Q: What surface of the target does this binder cover?

A: The target is carboxyvinyl-carboxyphosphonate phosphorylmutase from Pseudomonadota, possibly just one domain of it. The 73-residue minibinder lies along a strand edge and covers a largely nonpolar surface on the neighboring helices. All structures and binding outcomes here are computed, and none is measured.

Q: The target sequence is: MAPTFPNPMADRLRALIAKNELIKMPCCFDGLSARLIEQAGFDLTFLSGFGASASRLGAPDTGLMSYGEVLDQARNAMQPLNIPMIADGDTGYGNQMNIVRTVAGFAQAGCAAVGFR

The starting binder is: SINLDLNLDDDDIDDDDVIKLIKKMFPGAEIKKKEPPKHPNILKSFNIKLGDLEFDFFLFREDGEINILNTFR

Predicted complex (target, then binder):
Amino acid sequence: MAPTFPNPMADRLRALIAKNELIKMPCCFDGLSARLIEQAGFDLTFLSGFGASASRLGAPDTGLMSYGEVLDQARNAMQPLNIPMIADGDTGYGNQMNIVRTVAGFAQAGCAAVGFR
Amino acid sequence: SINLDLNLDDDDIDDDDVIKLIKKMFPGAEIKKKEPPKHPNILKSFNIKLGDLEFDFFLFREDGEINILNTFR
């Protein structure tokens, strides 16, 4: 029942892909790193699941972050950004992960895409 | 991690295998094959509709690995 959200960052990501050019995508993990990446002139960033876990919990990326924690990190990183950000879909979110819920949450946070390895 | 479970080291990934993966990841999704963008690393492209959510599903190769990118609409 949730409405479709306009996602201008996703439109910008699709435009970058269509250029068929090398795209540099440094990783961020919070609002500060995200702002610095944009200030350095990059057009795209990736929210690192490892970096998010390390910055919030001081722990390796071993599935310790809840869905709520990862979503909050994505929202915070997106706050200063005017470039697209890809969220890391492979970060553990407790014992059971609902991919549909996770993807929808990142869309609502304003992420351009979700990546899975 | 989502393992692709695609037994392919070659350049010929079957659409049906990718569709099976999509159905496993997104049960009940409407799946429509699309022409991939003109990016050398994007192998397959699908449009996915699931409830109110719509996105492109890209299968791409990076550093010898197969990855998935779901770009929202």
């Amino acid at each position: 029942m949730a409405p479709t959200f306009p996602n201008p960052m996703a439109d910008r990501l699709r435009a970058l892909i269509a250029k068929n050019e090398l795209i540099k995508m440094p990783c961020c993990f919070d609002g500060l790193s995200a702002r610095l990446i944009e200030q350095a002139g990059f057009d795209l960033t990736f929210l690192s699941g490892f970096g998010a876990s390390a910055s919030r919990l001081g722990a390796p990326d071993t599935g310790l972050m809840s869905y709520g924690e990862v979503l909050d990190q994505a929202r915070n990183a997106m706050q200063p950004l005017n470039i697209p950000m890809i969220a890391d879909g492979d970060t553990g979110y407790g014992n059971q992960m609902n991919i549909v819920r996770t993807v929808a949450g990142f869309a609502q946070a304003g992420c351009a895409a979700v990546g899975f390895r | 991690s989502i393992n692709l479970d695609l037994n392919l080291d070659d350049d010929d990934i079957d659409d049906d295998d990718v569709i099976k993966l999509i159905k496993k990841m997104f049960p009940g999704a409407e799946i429509k094959k699309k022409e991939p963008p003109k990016h050398p690393n994007i192998l397959k492209s699908f449009n996915i509709k699931l409830g109110d959510l719509e996105f492109d599903f890209f299968l791409f190769r990076e550093d010898g690995e197969i990855n998935i990118l779901n770009t929202f609409r």

How do they fit together?

A: The binder's fourth strand pairs with the target, its I68, N70 and F72 making backbone hydrogen bonds to target F116, V114 and A112, respectively.

Q: What does the substitution T71V do?

A: Binder T71, on that pairing strand, rests against target L13 and R14. The mutant is a better predicted binder and becomes the best design so far. Valine keeps those contacts, adds target A10 and A113, and makes a backbone hydrogen bond to R14. A methyl in place of the hydroxyl probably suits these mostly nonpolar surroundings.

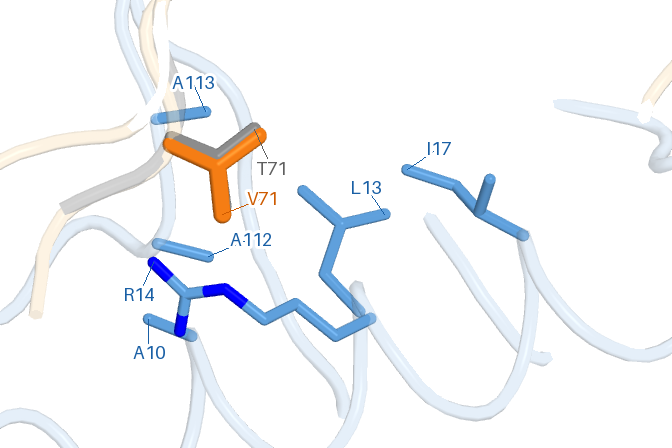
T71V is shown near target A10, L13, R14 and A113, with the old side chain gray, the new one orange and target residues blue. Dashes in these pictures mark polar contacts in a single prediction; the description keeps to bonds found in a majority of the models.

Q: What about adding K38P, N70L and R73Y?

A: Loop residue K38 grazes target I17, A18 and N20, N70 pairs with target V114, and terminal R73 lies against the like-charged target R14. This mutant ranks better, so all three substitutions join T71V in the best design so far.

L70 keeps the pairing and reaches target V103 and F116, Y73 lies against R14, and P38 only brushes the target. Binder V71 loses target A10 and A113, while binder K34 comes near R14. Added nonpolar burial and less repulsion at the terminus may both help, but their effects cannot be separated.

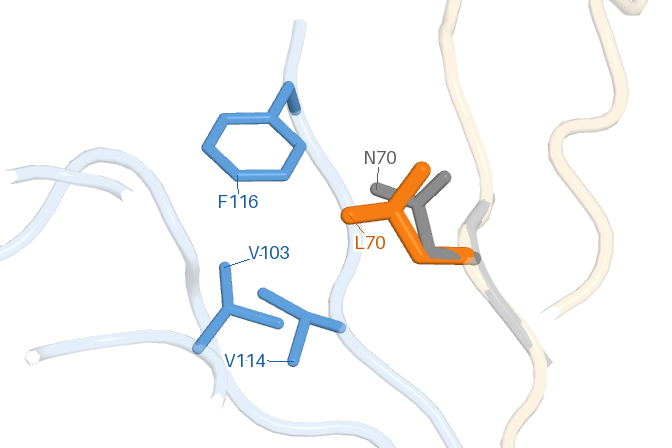
N70L is shown with target V103, V114 and F116.

Q: How do L53A, L70Y and F72L fare together?

A: L53, on the third strand, touches target A104, and L70 touches target V103 and F116. F72 occupies a pocket formed by target V103, F106, A107 and C111 through V114. The predicted loss is large. A53 contacts target V100 instead, Y70 trades V103 for target I99, and L72 loses V114. Poorer filling of this surface is plausible, though no single substitution can be blamed.

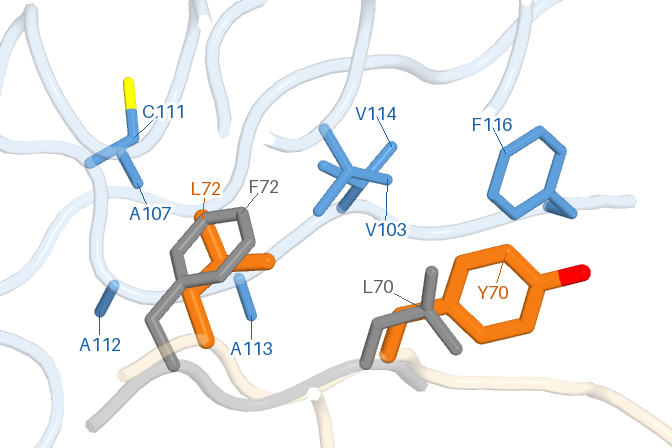
F72L and L70Y are shown with target V103, A107, V114 and F116.

Q: And L70Y with L53I and E65Q?

A: L53 and L70 start with those same contacts, while E65, on the fourth strand, has no lasting partner. The mutant ranks far worse. I53 only skims target V103, Q65 stays free, Y70 loses V103, and binder I68 no longer nestles against target F116. Tyrosine may fit position 70 badly, but both mutants carrying it also alter position 53.

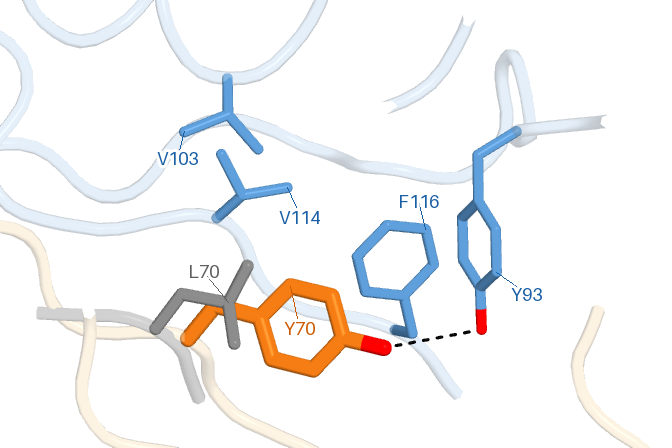
L70Y is shown with target Y93, V103, V114 and F116.

Q: What happens with Y73L alone?

A: Y73 leans on target R14. The ranking is about the same, and tyrosine stays. Leucine also contacts R14, suggesting that an aromatic ring is unnecessary here.

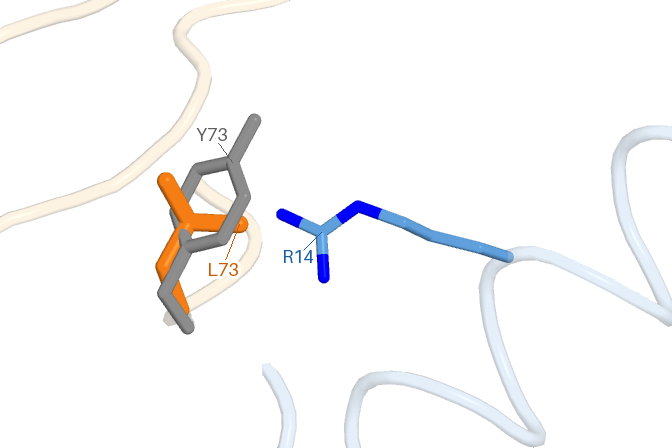
Y73L is shown beside target R14.

Q: What about S1L, F26Y and V71I?

A: In the binder's loops, S1 touches target R117 and F26 touches target V100 and V103, while V71 on the strand meets target L13 and R14. The combination is predicted to destabilize the complex greatly. L1 shifts to target M25 and F46, Y26 shifts to target I99, and I71 adds target A10 and A113. Binder L70 also loses V103, so reduced coverage of that helix may be the cost.

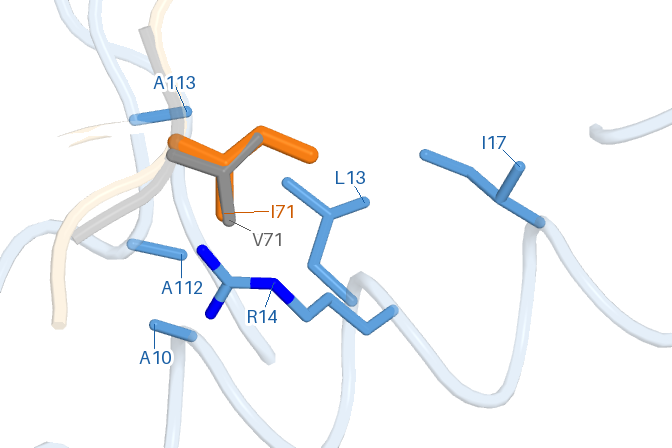
V71I is shown with target A10, L13, R14 and A113.

Q: Does D52G change anything?

A: D52 sits in a loop, in glancing contact with target M1. Predicted binding is essentially unchanged, and the substitution is not kept. Glycine has no persistent contact, so the aspartate probably contributes little.

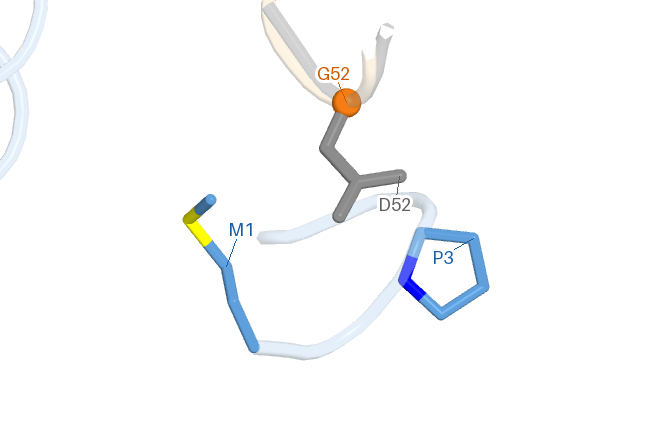
D52G is shown near target M1 and P3.

Q: And L50Q?

A: L50, on the second strand, touches target V100. The mutant ranks about level, and leucine remains. Glutamine still reaches V100, perhaps because its methylene groups can supply the same modest contact.

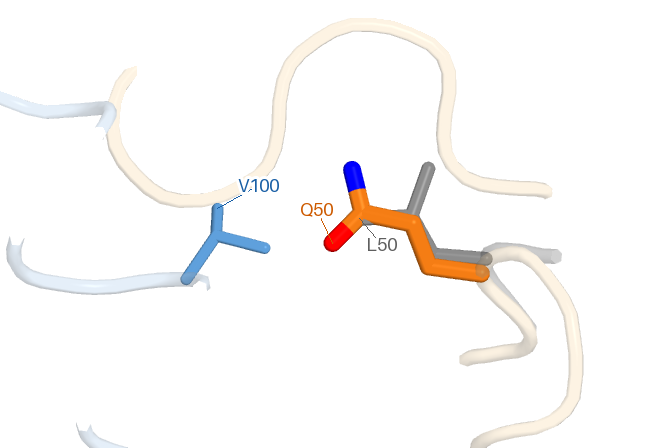
L50Q is shown beside target V100.

Q: What comes of F46Y, E65D and V71I?

A: Binder F46, on the second strand, and E65 have no stable target contacts, while V71 meets target L13 and R14. There is no clear predicted gain or loss, and nothing is carried forward. Y46 and D65 remain unengaged, and I71 adds target A10. Isoleucine thus seems tolerated, which points toward S1L or F26Y in the earlier loss involving V71I.

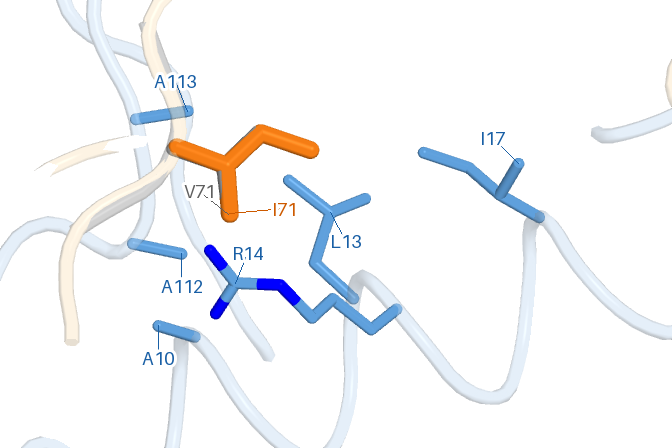
V71I is shown among target A10, L13, R14 and I17.

Q: How about I68Y, L70V and Y73D?

A: I68 pairs with and rests against target F116, L70 touches target V103 and F116, and Y73 covers target R14. By the model, this mutant is much less likely to bind. Y68 adds target R117, but V70 loses V103 and D73 hardly reaches R14 despite its opposite charge. The strand's backbone bonds survive, suggesting that pairing needs support from well-fitting side chains.

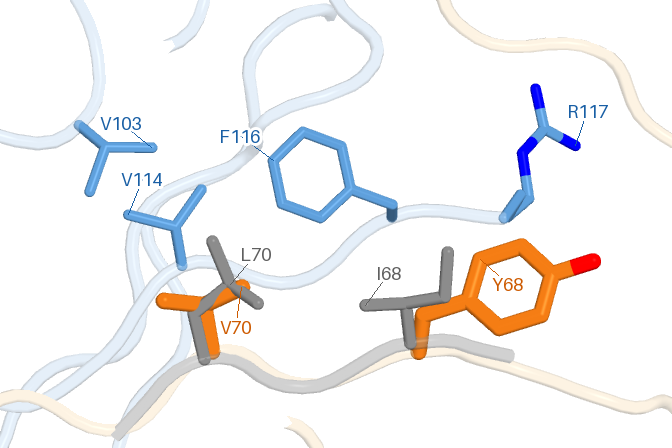
L70V and I68Y are shown with target V103, V114, F116 and R117.

Q: What does reversing a charge with E65K do?

A: E65 has no regular partner on the target. The ranking hardly moves, so glutamate stays. Lysine reaches target R117, but a contact between two positive residues may offer little net benefit.

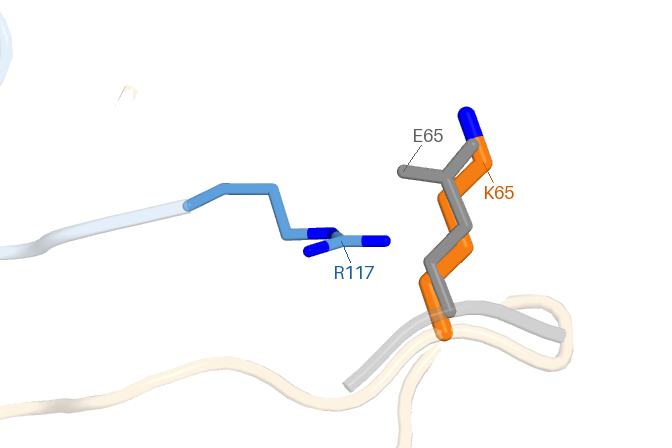
E65K is shown beside target R117.

Q: And E65P, L70I and F72H?

A: E65 is free, L70 touches target V103 and F116, and F72 fills its pocket. The result is a far poorer predicted binder. I70 retains leucine's contacts, whereas H72 hydrogen-bonds to the target C111 backbone but loses V103, F106, A113 and V114. A smaller, polar ring probably suits that pocket poorly. P65 contacts nothing steadily, though proline could also disturb the strand.

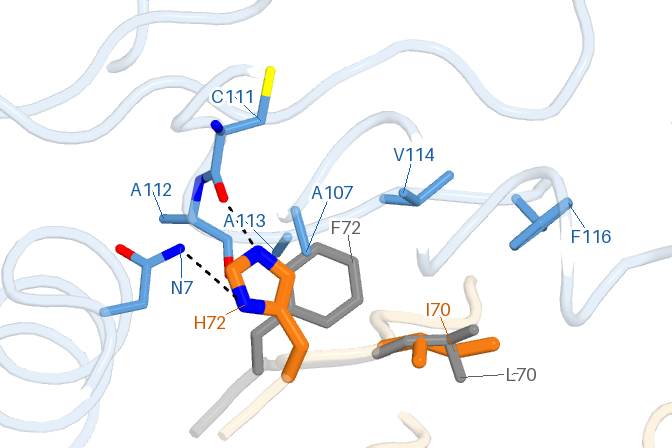
F72H and L70I are shown with target A107, C111, A112 and F116.

Q: What about P37V, D52I and F72W?

A: Loop residue P37 touches target I17, D52 grazes target M1, and F72 sits in the pocket beside target V103. This mutant ranks much worse. V37 keeps I17, and I52 stays marginal. W72 keeps the pocket contacts, adds target N7 and hydrogen-bonds to the backbone of target C111 and A112. However, binder F26 and L70 both lose V103. The larger ring may displace its neighbors, although its effect is not isolated.

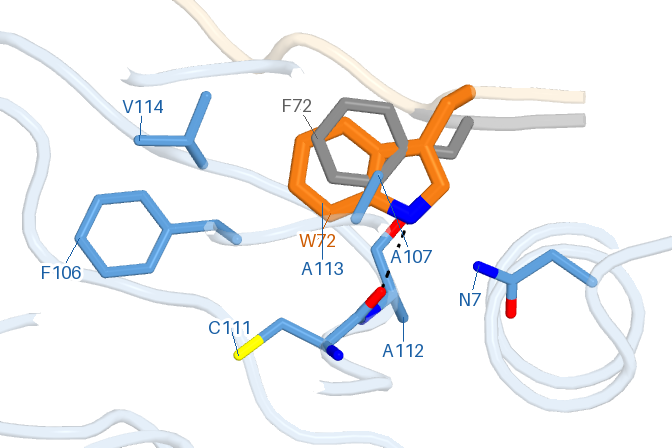
F72W is shown with target N7, F106, A107, C111 and A112.

Q: How do F26Y, L69F and L70M turn out?

A: F26 touches target V100 and V103, L69 on the pairing strand touches target I86 and A113, and L70 touches target V103 and F116. A large predicted loss follows. Y26 moves to target I99, F69 exchanges A113 for target M25, and M70 loses V103. Uncovering V103 is again a possible cause, and both mutants containing F26Y show the same shift.

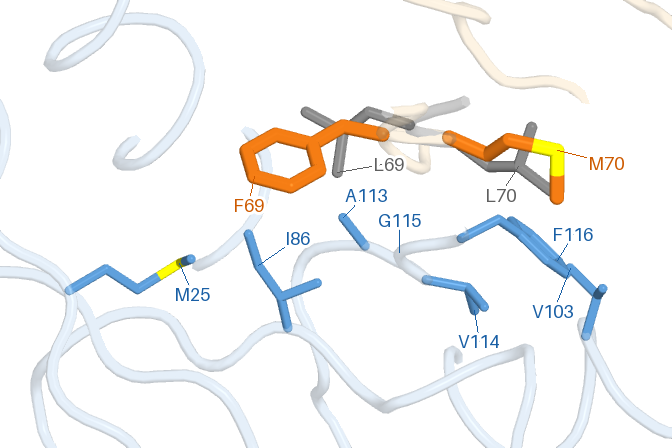
L70M and L69F are shown with target M25, I86, V103 and F116.

Q: What does H39M do?

A: H39 lies in a loop against target I17. The mutant is about as likely to bind, by the model, and is not kept. Methionine retains I17 and adds target N20, which also gains a hydrogen bond from the binder's P38 backbone. The contacts do not explain why no gain follows.

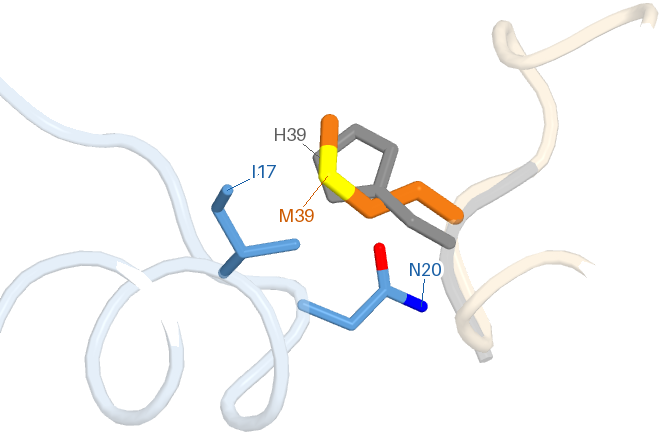
H39M is shown with target I17 and N20.

Q: And E65Y, V71D and Y73H?

A: E65 is unengaged, V71 meets target L13 and R14, and Y73 also rests on R14. These substitutions are predicted to destabilize the complex severely. Y65 finds no partner, and H73 only brushes the target. D71 forms a salt bridge with R14 but gives up valine's nonpolar contacts and backbone hydrogen bond, while binder D56 loses its own bridge to R14. The new charge pair probably cannot repay those losses.

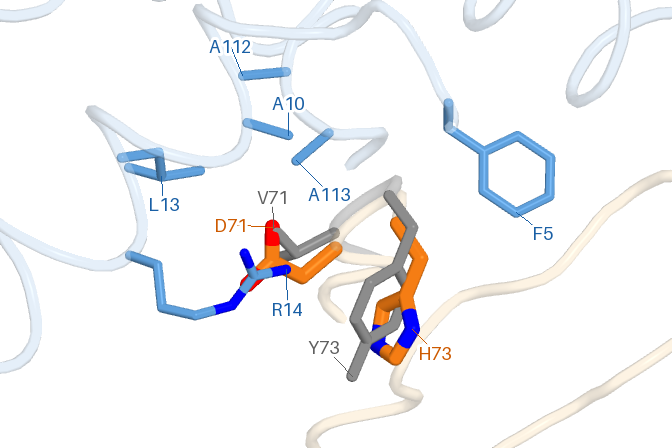
V71D and Y73H are shown with target F5, A10, L13 and R14.

Q: What about E65D by itself?

A: E65 makes no sustained target contact. The mutant ranks about the same, leaving the best design so far in place. Aspartate makes none either, so side-chain length seems unimportant here.

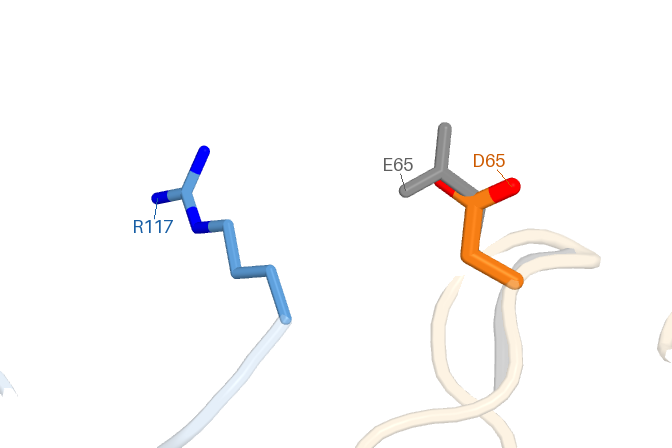
E65D is shown with target R117.

Q: Which design is best overall?

A: The one carrying K38P, N70L, V71 from T71V, and R73Y. It ranks far better than the start, and its interface is predicted with confidence.

Its sequence is: SINLDLNLDDDDIDDDDVIKLIKKMFPGAEIKKKEPPPHPNILKSFNIKLGDLEFDFFLFREDGEINILLVFY

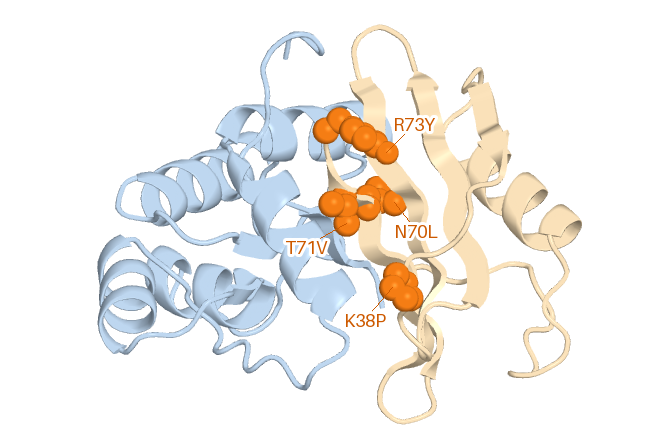
The final complex is shown with the target pale blue, the binder pale orange and side chains that differ from the start as orange spheres.

Q: What does this target want from a binder?

A: The predictions favor a strand at binder positions 68 to 72 that pairs with the target backbone and carries well-sized nonpolar side chains. That means I68 against target F116, L69 against target I86 and A113, leucine at 70 spanning target V103 and F116, valine or perhaps isoleucine at 71, and phenylalanine in the pocket at 72. Binder F26 and L53 cover the adjoining helix. Target R14 takes a salt bridge from binder D56 and contact from tyrosine or leucine at 73. Binder positions 39, 50, 52 and 65 tolerate the single substitutions tried.

The predictions disfavor combinations that uncover target V103, replace binder F72, put tyrosine at 26 or 70, or put aspartate at 71 or 73. Each warning comes from mutants with several substitutions, so it applies most securely to the combination. Overall, the model favors preserving the nonpolar fit around the paired strand over trading it for new polar bonds.